# A nanobody against an Anaerolineae response regulator

The binder covers a largely helical surface of a response regulator transcription factor from an Anaerolineae bacterium, where exposed leucines lie among charged side chains. Every structure and outcome here comes from computation, not from experiment.

Target sequence: MRILLADDQLHVRSALQILLKQEPNLYVVGEASDAESLLAQARAVEPDLVLVDFELPGLRKSNLLALLHHEFPAMQIVALSGLLEMRKVALRVGADAFASKIDPPEVLVALLQSFAGTKHHVSS

Starting nanobody: QVQLQESGGGLVQAGGSLRLSCAASGSIDDDGVLTWYRQAPGKQREWVATMFSSGNTDYASSVEGRFTLSRDNAKNTVYLQMNSLKPEDTAVYYCNLFMDGKAYWGQGTQVTVSS

Computed backbone of the complex, before any changes:
Amino acid sequence: MRILLADDQLHVRSALQILLKQEPNLYVVGEASDAESLLAQARAVEPDLVLVDFELPGLRKSNLLALLHHEFPAMQIVALSGLLEMRKVALRVGADAFASKIDPPEVLVALLQSFAGTKHHVSS
Amino acid sequence: QVQLQESGGGLVQAGGSLRLSCAASGSIDDDGVLTWYRQAPGKQREWVATMFSSGNTDYASSVEGRFTLSRDNAKNTVYLQMNSLKPEDTAVYYCNLFMDGKAYWGQGTQVTVSS
Repeated sequence: MRILLADDQLHVRSALQILLKQEPNLYVVGEASDAESLLAQARAVEPDLVLVDFELPGLRKSNLLALLHHEFPAMQIVALSGLLEMRKVALRVGADAFASKIDPPEVLVALLQSFAGTKHHVSS
Repeated sequence: QVQLQESGGGLVQAGGSLRLSCAASGSIDDDGVLTWYRQAPGKQREWVATMFSSGNTDYASSVEGRFTLSRDNAKNTVYLQMNSLKPEDTAVYYCNLFMDGKAYWGQGTQVTVSS
């Protein structure tokens, strides 16, 4: 599964790279630090999934997520936040799933693997 | 509600230039994204160029260096300056505005580049 990382914090992107490199079926194919570069990277690399910080600077998240779904209808969007209260908002504005930055890293890995398992089967 | 009006299409010889206009009526908020798409007969629609409300721009590799976006905020209009036109640039060009989770489309304007 080809993943685009979008977070304005370099140390967060570096930690995610290290974590996901341990998974042989998960590939980080690009990185972005703001909403505009996220759109540019998504067009350039055509990822299967975007792992996007909900505090990413640029466009409002409701517009950004809707734009990504409009242009890339098959792409999955997983929202990240250090704030658990953002789960409901992120799902409401179009994220396909939510992950907490403060949860154990295996929780995020399990979530991403669930998308890798279902992406090729059109599961209902 | 926003309405988009495209203009400036036409017939031009290869190597020539055209300037397309996309005039918006109504309010555009501070995270509106304006994109030019094009569609040639029998092909899928492709993105050409994007202008963000910040003024930053992005271009498809097939047009970079030849096409330039600009805007006139007083007229609420975005322009696509198309230079060094090639026959493969022949298409219907569509203006799109993405705002508040919705896509707004113009009617399209035909660009035909003859060899």

Numbering runs sequentially along each chain, not by an antibody scheme. Each step mutates the working design, the best nanobody so far.

## CDR3 and the surface around target Asn63

Step 1 changes binder Thr50 to Glu, Asn96 to Gln and Phe98 to Trp. Thr50 hydrogen-bonds to target Arg43, Asn96 grazes target His70, and Phe98 rests against target Asn63, Ala66, Leu67 and His70. What these mutations do, basically, is cut predicted binding sharply. No reliable complex emerges, perhaps because the larger side chains crowd the interface.

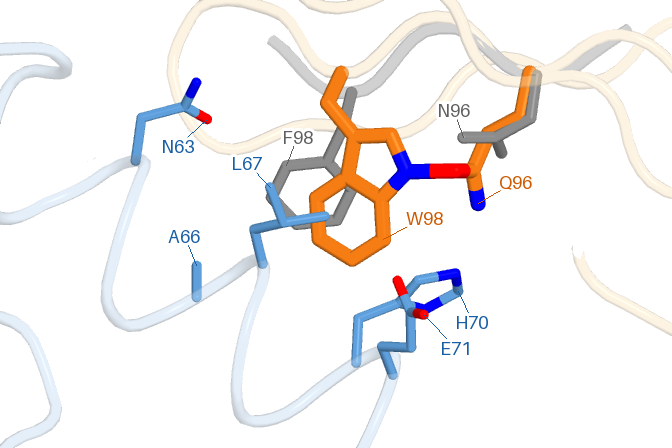
Phe98 to Trp and Asn96 to Gln overlaid on the earlier pose, with old side chains gray, new ones orange, and target Asn63, Leu67 and His70 blue. The close-ups each come from a single predicted structure, whose polar contacts are dashed; the text follows the consensus of the predictions, so the two can differ.

Step 2 changes Asn96 to Ser, Phe98 to Met and Asp100 to Ser. Asn96 and Phe98 sit by target His70, while Asp100 salt-bridges target Arg60 and bonds through its backbone to target Asn63. Predicted affinity stands above that of the working design, so all three mutations carry forward. Met98 keeps the packing except at His70, Ser100 keeps the backbone bond, and Ser96 makes no lasting contact. Binder Tyr37 gains a hydrogen bond to target Glu71, which may help offset the Arg60 salt bridges lost at binder positions 30 and 100.

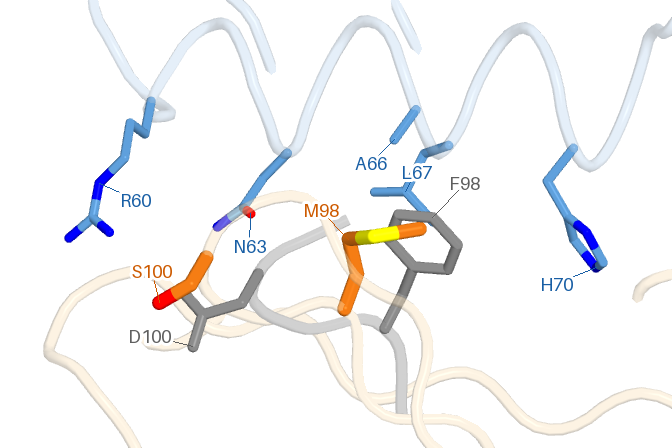
Phe98 to Met and Asp100 to Ser beside target Arg60, Asn63, Leu67 and His70.

Step 3 changes Met98 to Phe, Ser100 to Asp and Gly101 to Ala. Met98 lies against target Asn63, Ala66 and Leu67, and the other two make backbone hydrogen bonds to Asn63. The substitutions reduce predicted affinity and are dropped. Phe98 trades Asn63 for target His70, Asp100 keeps its backbone bond, and Ala101 loses its own. A looser hold on Asn63 may be the cost.

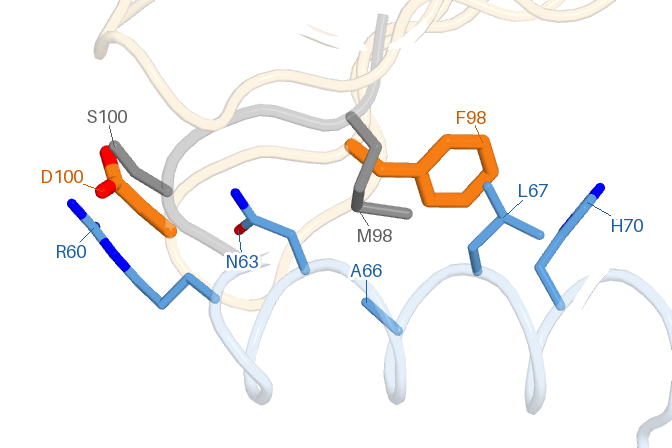
Met98 to Phe and Ser100 to Asp near target Arg60, Asn63 and His70.

## CDR1, CDR2 and the target's charged residues

Step 4 changes Asp31 to Leu and Asn56 to Lys. Asp31 salt-bridges target Arg60 and hydrogen-bonds to its backbone and to target Asn63; Asn56 bonds to target Glu36. The variant's modelled interaction loses strength against the working design. Lys56 forms a salt bridge with Glu36, but Leu31 finds no stable partner. The new charge pair probably cannot repay the loss of the aspartate's network.

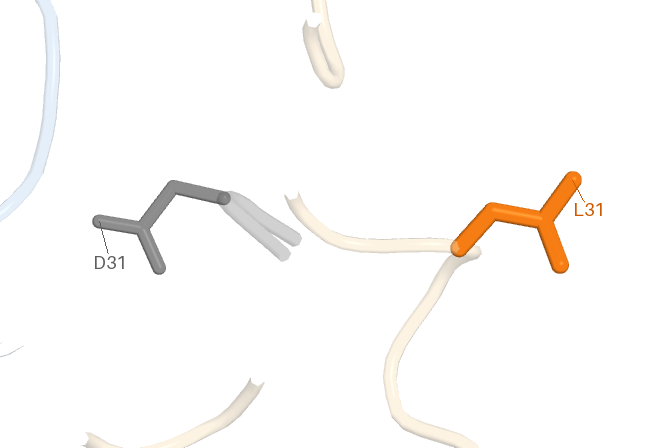
Asp31 to Leu, with the old binder overlaid on the new pose.

Step 5 changes Thr35 to Pro and Thr50 to Ile. Thr35 skims target Arg43, Leu67 and Glu71, and Thr50 bonds to Arg43. What the pair does is greatly weaken expected binding. The variant cannot be placed with confidence. Isoleucine lacks the hydroxyl for Arg43, and proline may distort its strand.

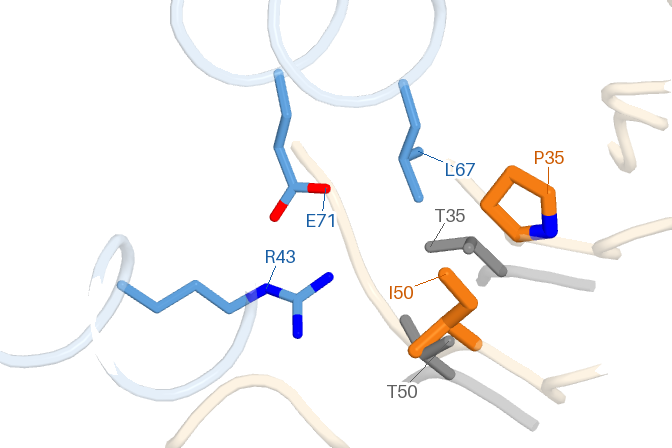
Thr50 to Ile and Thr35 to Pro with target Arg43, Leu67 and Glu71.

Step 6 changes Phe52 to Asn and Asp58 to Leu. Phe52 nestles against target Glu36, Leu39 and Leu59, while Asp58 brushes target Ala40 and Arg43. Computed affinity stands far below that of the working design. The binding mode is unresolved, plausibly because a small polar amide cannot cover the leucines as a ring does.

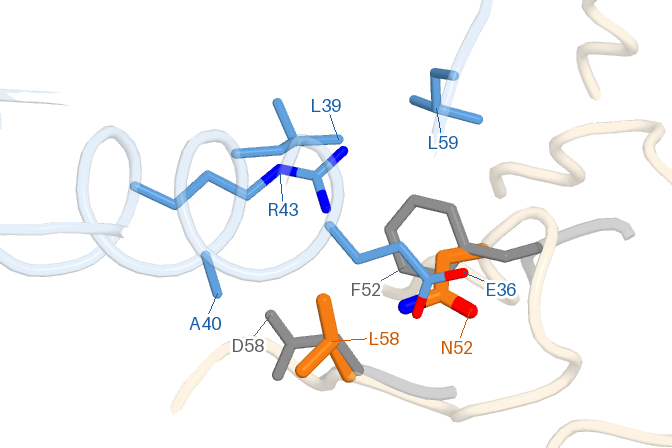
Phe52 to Asn and Asp58 to Leu on the earlier pose, near target Leu39, Arg43 and Leu59.

Step 7 changes Thr50 to Tyr, Asn56 to Arg and Asp58 to Arg. Thr50 bonds to target Arg43, Asp58 lies at its edge, and Asn56 bonds to target Glu36. The substitutions severely reduce predicted affinity, leaving no trustworthy structure. Added bulk and positive charge near Arg43 are likely liabilities.

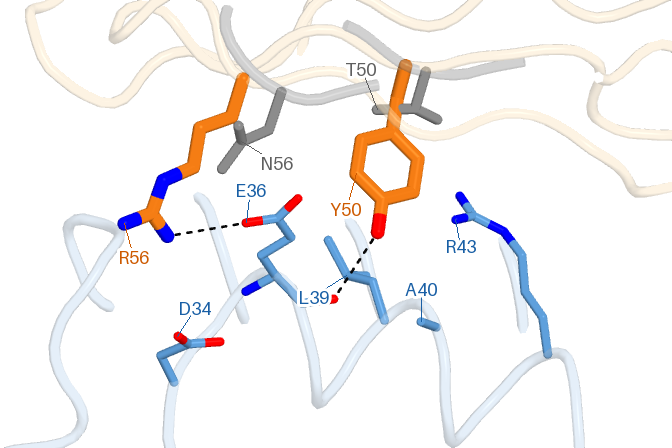
Thr50 to Tyr and Asn56 to Arg with target Glu36, Ala40 and Arg43.

Step 8 changes Phe52 to Leu and Ser100 to Asp. Phe52 covers target Glu36, Leu39 and Leu59, and the Ser100 backbone bonds to target Asn63. The variant's predicted interaction is far weaker than the working design's. Leu52 no longer reaches Leu39, while Asp100 keeps the backbone bond and adds a salt bridge to target Arg60. Aromatic packing may matter more here than that charge pair.

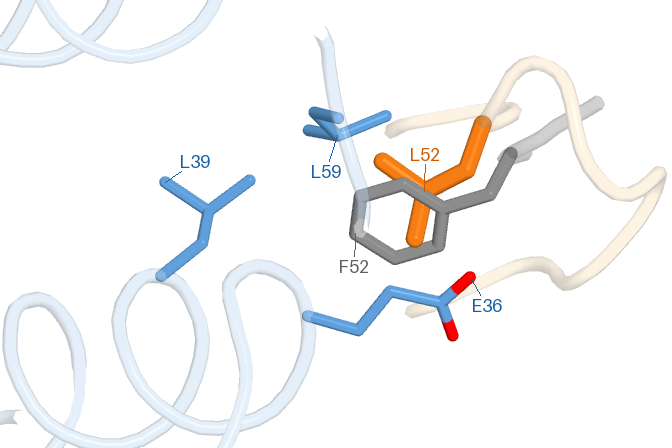
Phe52 to Leu beside target Glu36, Leu39 and Leu59.

Step 9 changes Gly32 to Thr, Val33 to Ile and Phe52 to Pro. Gly32 just reaches target Asn63, Val33 contacts target Leu59 and Leu67, and Phe52 covers the target's Leu39 patch. The net effect is a steep fall in predicted binding. No dependable pose remains, and losing the ring is again a possible cause.

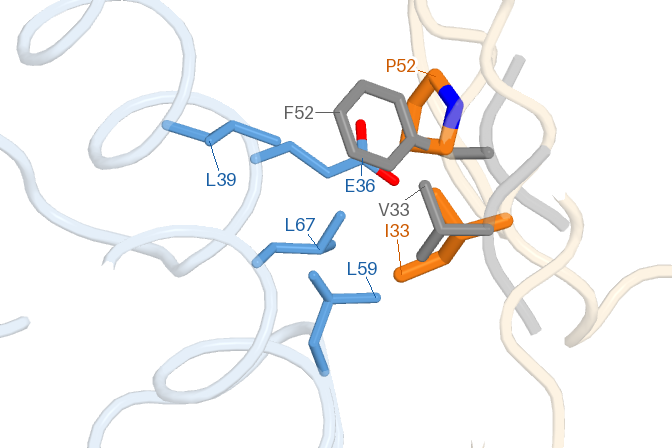
Phe52 to Pro and Val33 to Ile on the earlier pose, with target Leu39, Leu59 and Leu67.

Step 10 changes Asp31 to Trp and Gly32 to Pro. Asp31 holds target Arg60 and Asn63, and Gly32 grazes the latter. Expected affinity stands far beneath the working design's. Neither new residue keeps a steady contact, although binder Asp30 regains its salt bridge to Arg60. That bridge seems a poor replacement for the Asp31 network.

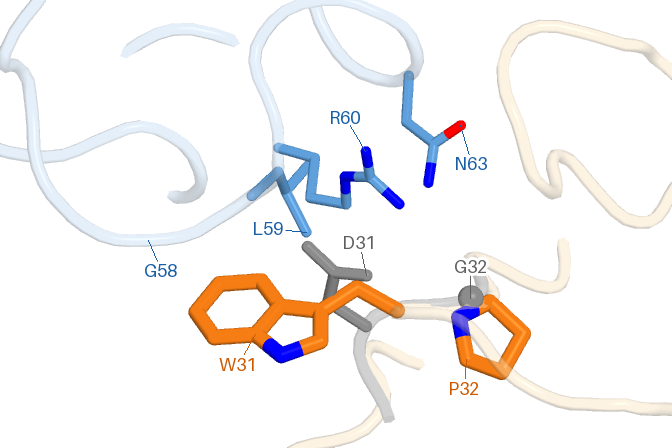
Asp31 to Trp and Gly32 to Pro near target Leu59, Arg60 and Asn63.

Step 11 changes Asp29 to Thr and Phe52 to Ile. Asp29 pairs with target Arg60, and Phe52 lies over target Glu36, Leu39 and Leu59. The substitutions greatly lower computed affinity. With the placement uncertain, the lost charge, the lost ring or both could be responsible.

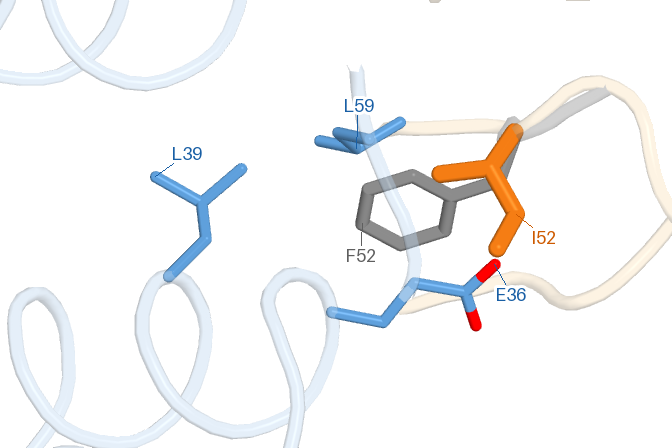
Phe52 to Ile on the earlier pose, beside target Glu36, Leu39 and Leu59.

Step 12 changes Asp31 to Arg, Val33 to Pro and Ser54 to Lys. Asp31 pairs with target Arg60, Val33 meets target Leu59 and Leu67, and Ser54 bonds to target Glu36. The variant's modelled interaction loses much of its strength, and no convincing complex forms. Arg31 may repel Arg60, and proline may bend CDR1.

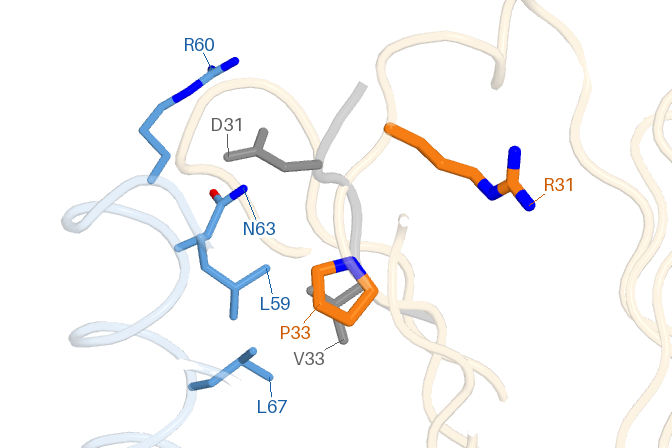
Asp31 to Arg and Val33 to Pro on the earlier pose, near target Leu59, Arg60 and Leu67.

## Across the target's helices, from Glu36 to Leu67

Step 13 changes Ser54 to Lys, Met98 to His and Met99 to Asn. Ser54 bonds to target Glu36, Met98 covers target Asn63, Ala66 and Leu67, and Met99 brushes Asn63. What the trio does is sharply reduce predicted binding. No reliable contacts are available to explain it, though lysine may be too long for the serine's site.

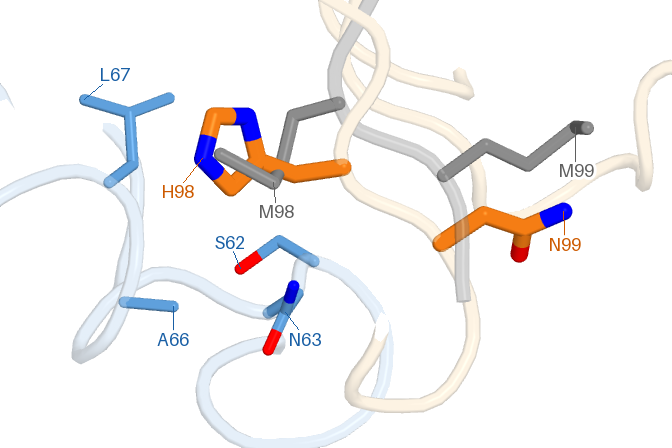
Met98 to His and Met99 to Asn with target Asn63, Ala66 and Leu67.

Step 14 changes Phe52 to Trp, Asp58 to Tyr and Met98 to His. Phe52 sits on the target's Leu39 patch, Asp58 skims target Ala40 and Arg43, and Met98 meets target Asn63, Ala66 and Leu67. Predicted affinity stands above that of the working design, and this variant replaces it.

Trp52 spans target Ala35, Glu36, Leu39 and Ser62. Tyr58 bonds to Glu36 and leans on Ala40, while His98 contacts Asn63 and Leu67. The pose shifts: binder Asp29 and Asp31 give up target Arg60, Asp31 settles against target Lys61, and binder Trp47 reaches target Glu71. Broader aromatic coverage plausibly drives the gain, though no mutation is tested alone.

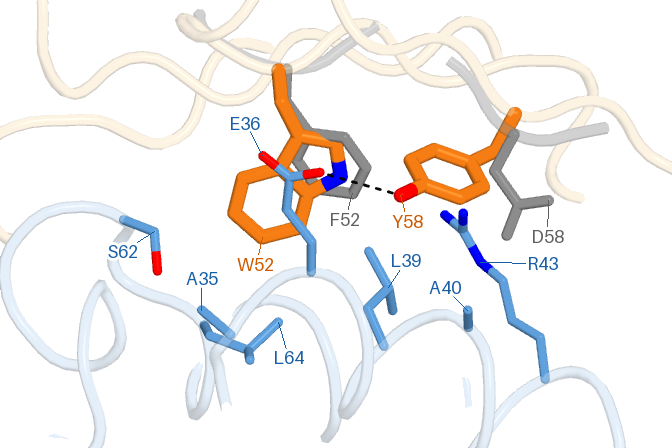
Phe52 to Trp and Asp58 to Tyr with target Ala35, Glu36, Leu39, Ala40 and Ser62.

Step 15 changes Trp52 to Arg, Ser54 to Tyr and Ala103 to Val. Trp52 covers target Leu39 and its neighbours, Ser54 bonds to target Glu36, and Ala103 grazes target Asn63. The substitutions strongly reduce modelled affinity, and the pose becomes indeterminate. Arginine probably suits the partly nonpolar patch poorly, and tyrosine may crowd Glu36.

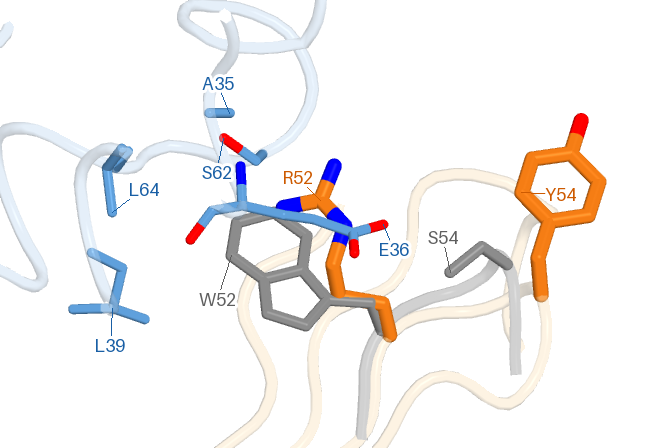
Trp52 to Arg and Ser54 to Tyr on the earlier pose, near target Ala35, Glu36 and Leu39.

Step 16 changes Asp31 to Ser and Trp52 to Leu. Asp31 touches target Lys61, and Trp52 spans target Ala35, Glu36, Leu39 and Ser62. The variant's computed interaction is much weaker than the working design's. No credible arrangement appears, consistent with leucine being too small at position 52.

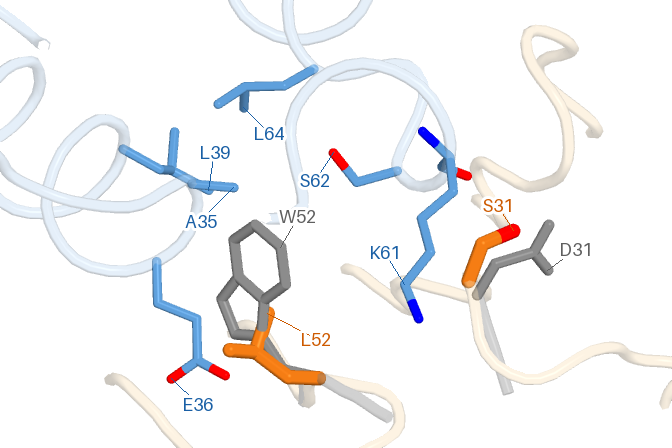
Trp52 to Leu and Asp31 to Ser on the earlier pose, with target Leu39, Lys61 and Ser62.

Step 17 changes Met99 to Asp and Gly101 to Ala. Both now only brush target Asn63, with Met99 also near target Lys61 and Ser62. What the pair does, basically, is boost predicted binding, and both mutations are kept. The Asp99 backbone bonds to Asn63 as binder Lys102 loses that role, and Ala101 has no persistent contact. Binder Ser100 gains packing against Lys61, while binder Val33 leaves Ser62. CDR3 may simply sit better against this stretch of the target.

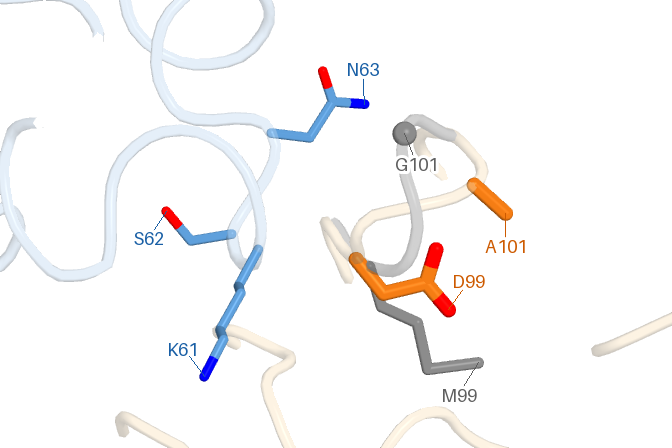
Met99 to Asp and Gly101 to Ala beside target Lys61, Ser62 and Asn63.

## The whole interface

The best design comes from step 17 and is predicted to bind far better than the start, with a confidently modelled interface. Its new residues are Trp52, Tyr58, Ser96, His98, Asp99, Ser100 and Ala101.

Final nanobody: QVQLQESGGGLVQAGGSLRLSCAASGSIDDDGVLTWYRQAPGKQREWVATMWSSGNTYYASSVEGRFTLSRDNAKNTVYLQMNSLKPEDTAVYYCSLHDSAKAYWGQGTQVTVSS

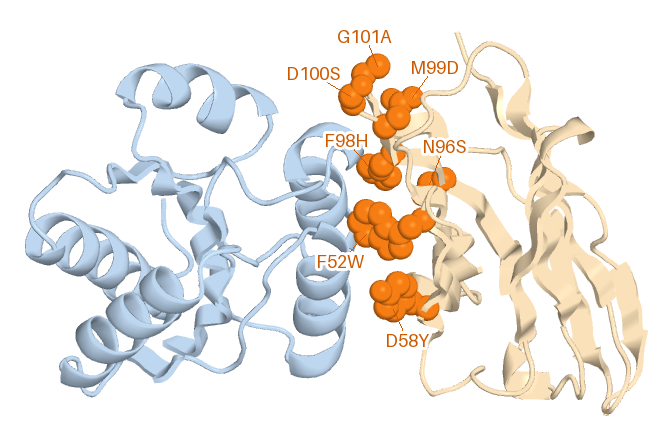
The final complex, with the target pale blue, the binder pale orange and side chains changed from the start as orange spheres.

The predictions favor a large aromatic at binder position 52, over target Leu39, with Ser54, Asn56 and Tyr58 offering hydrogen bonds to target Glu36. They favor a small hydroxyl at position 50 for target Arg43. In CDR3, Met or His at 98 covers target Leu67, while the backbones of Asp99 and Ser100 bond to target Asn63 and Lys61. Framework Tyr37, Trp47 and Trp105 extend the interface across target His70 and Glu71.

The predictions disfavor variants with a nonaromatic residue at 52, a larger one at 50, a positive charge at 54 or 56, proline in CDR1, or a replacement for Asp31. These mutations always come with others, so each warning is an inference. Overall, the modelled surface appears to reward aromatic coverage and well-placed hydrogen bonds more than added salt bridges.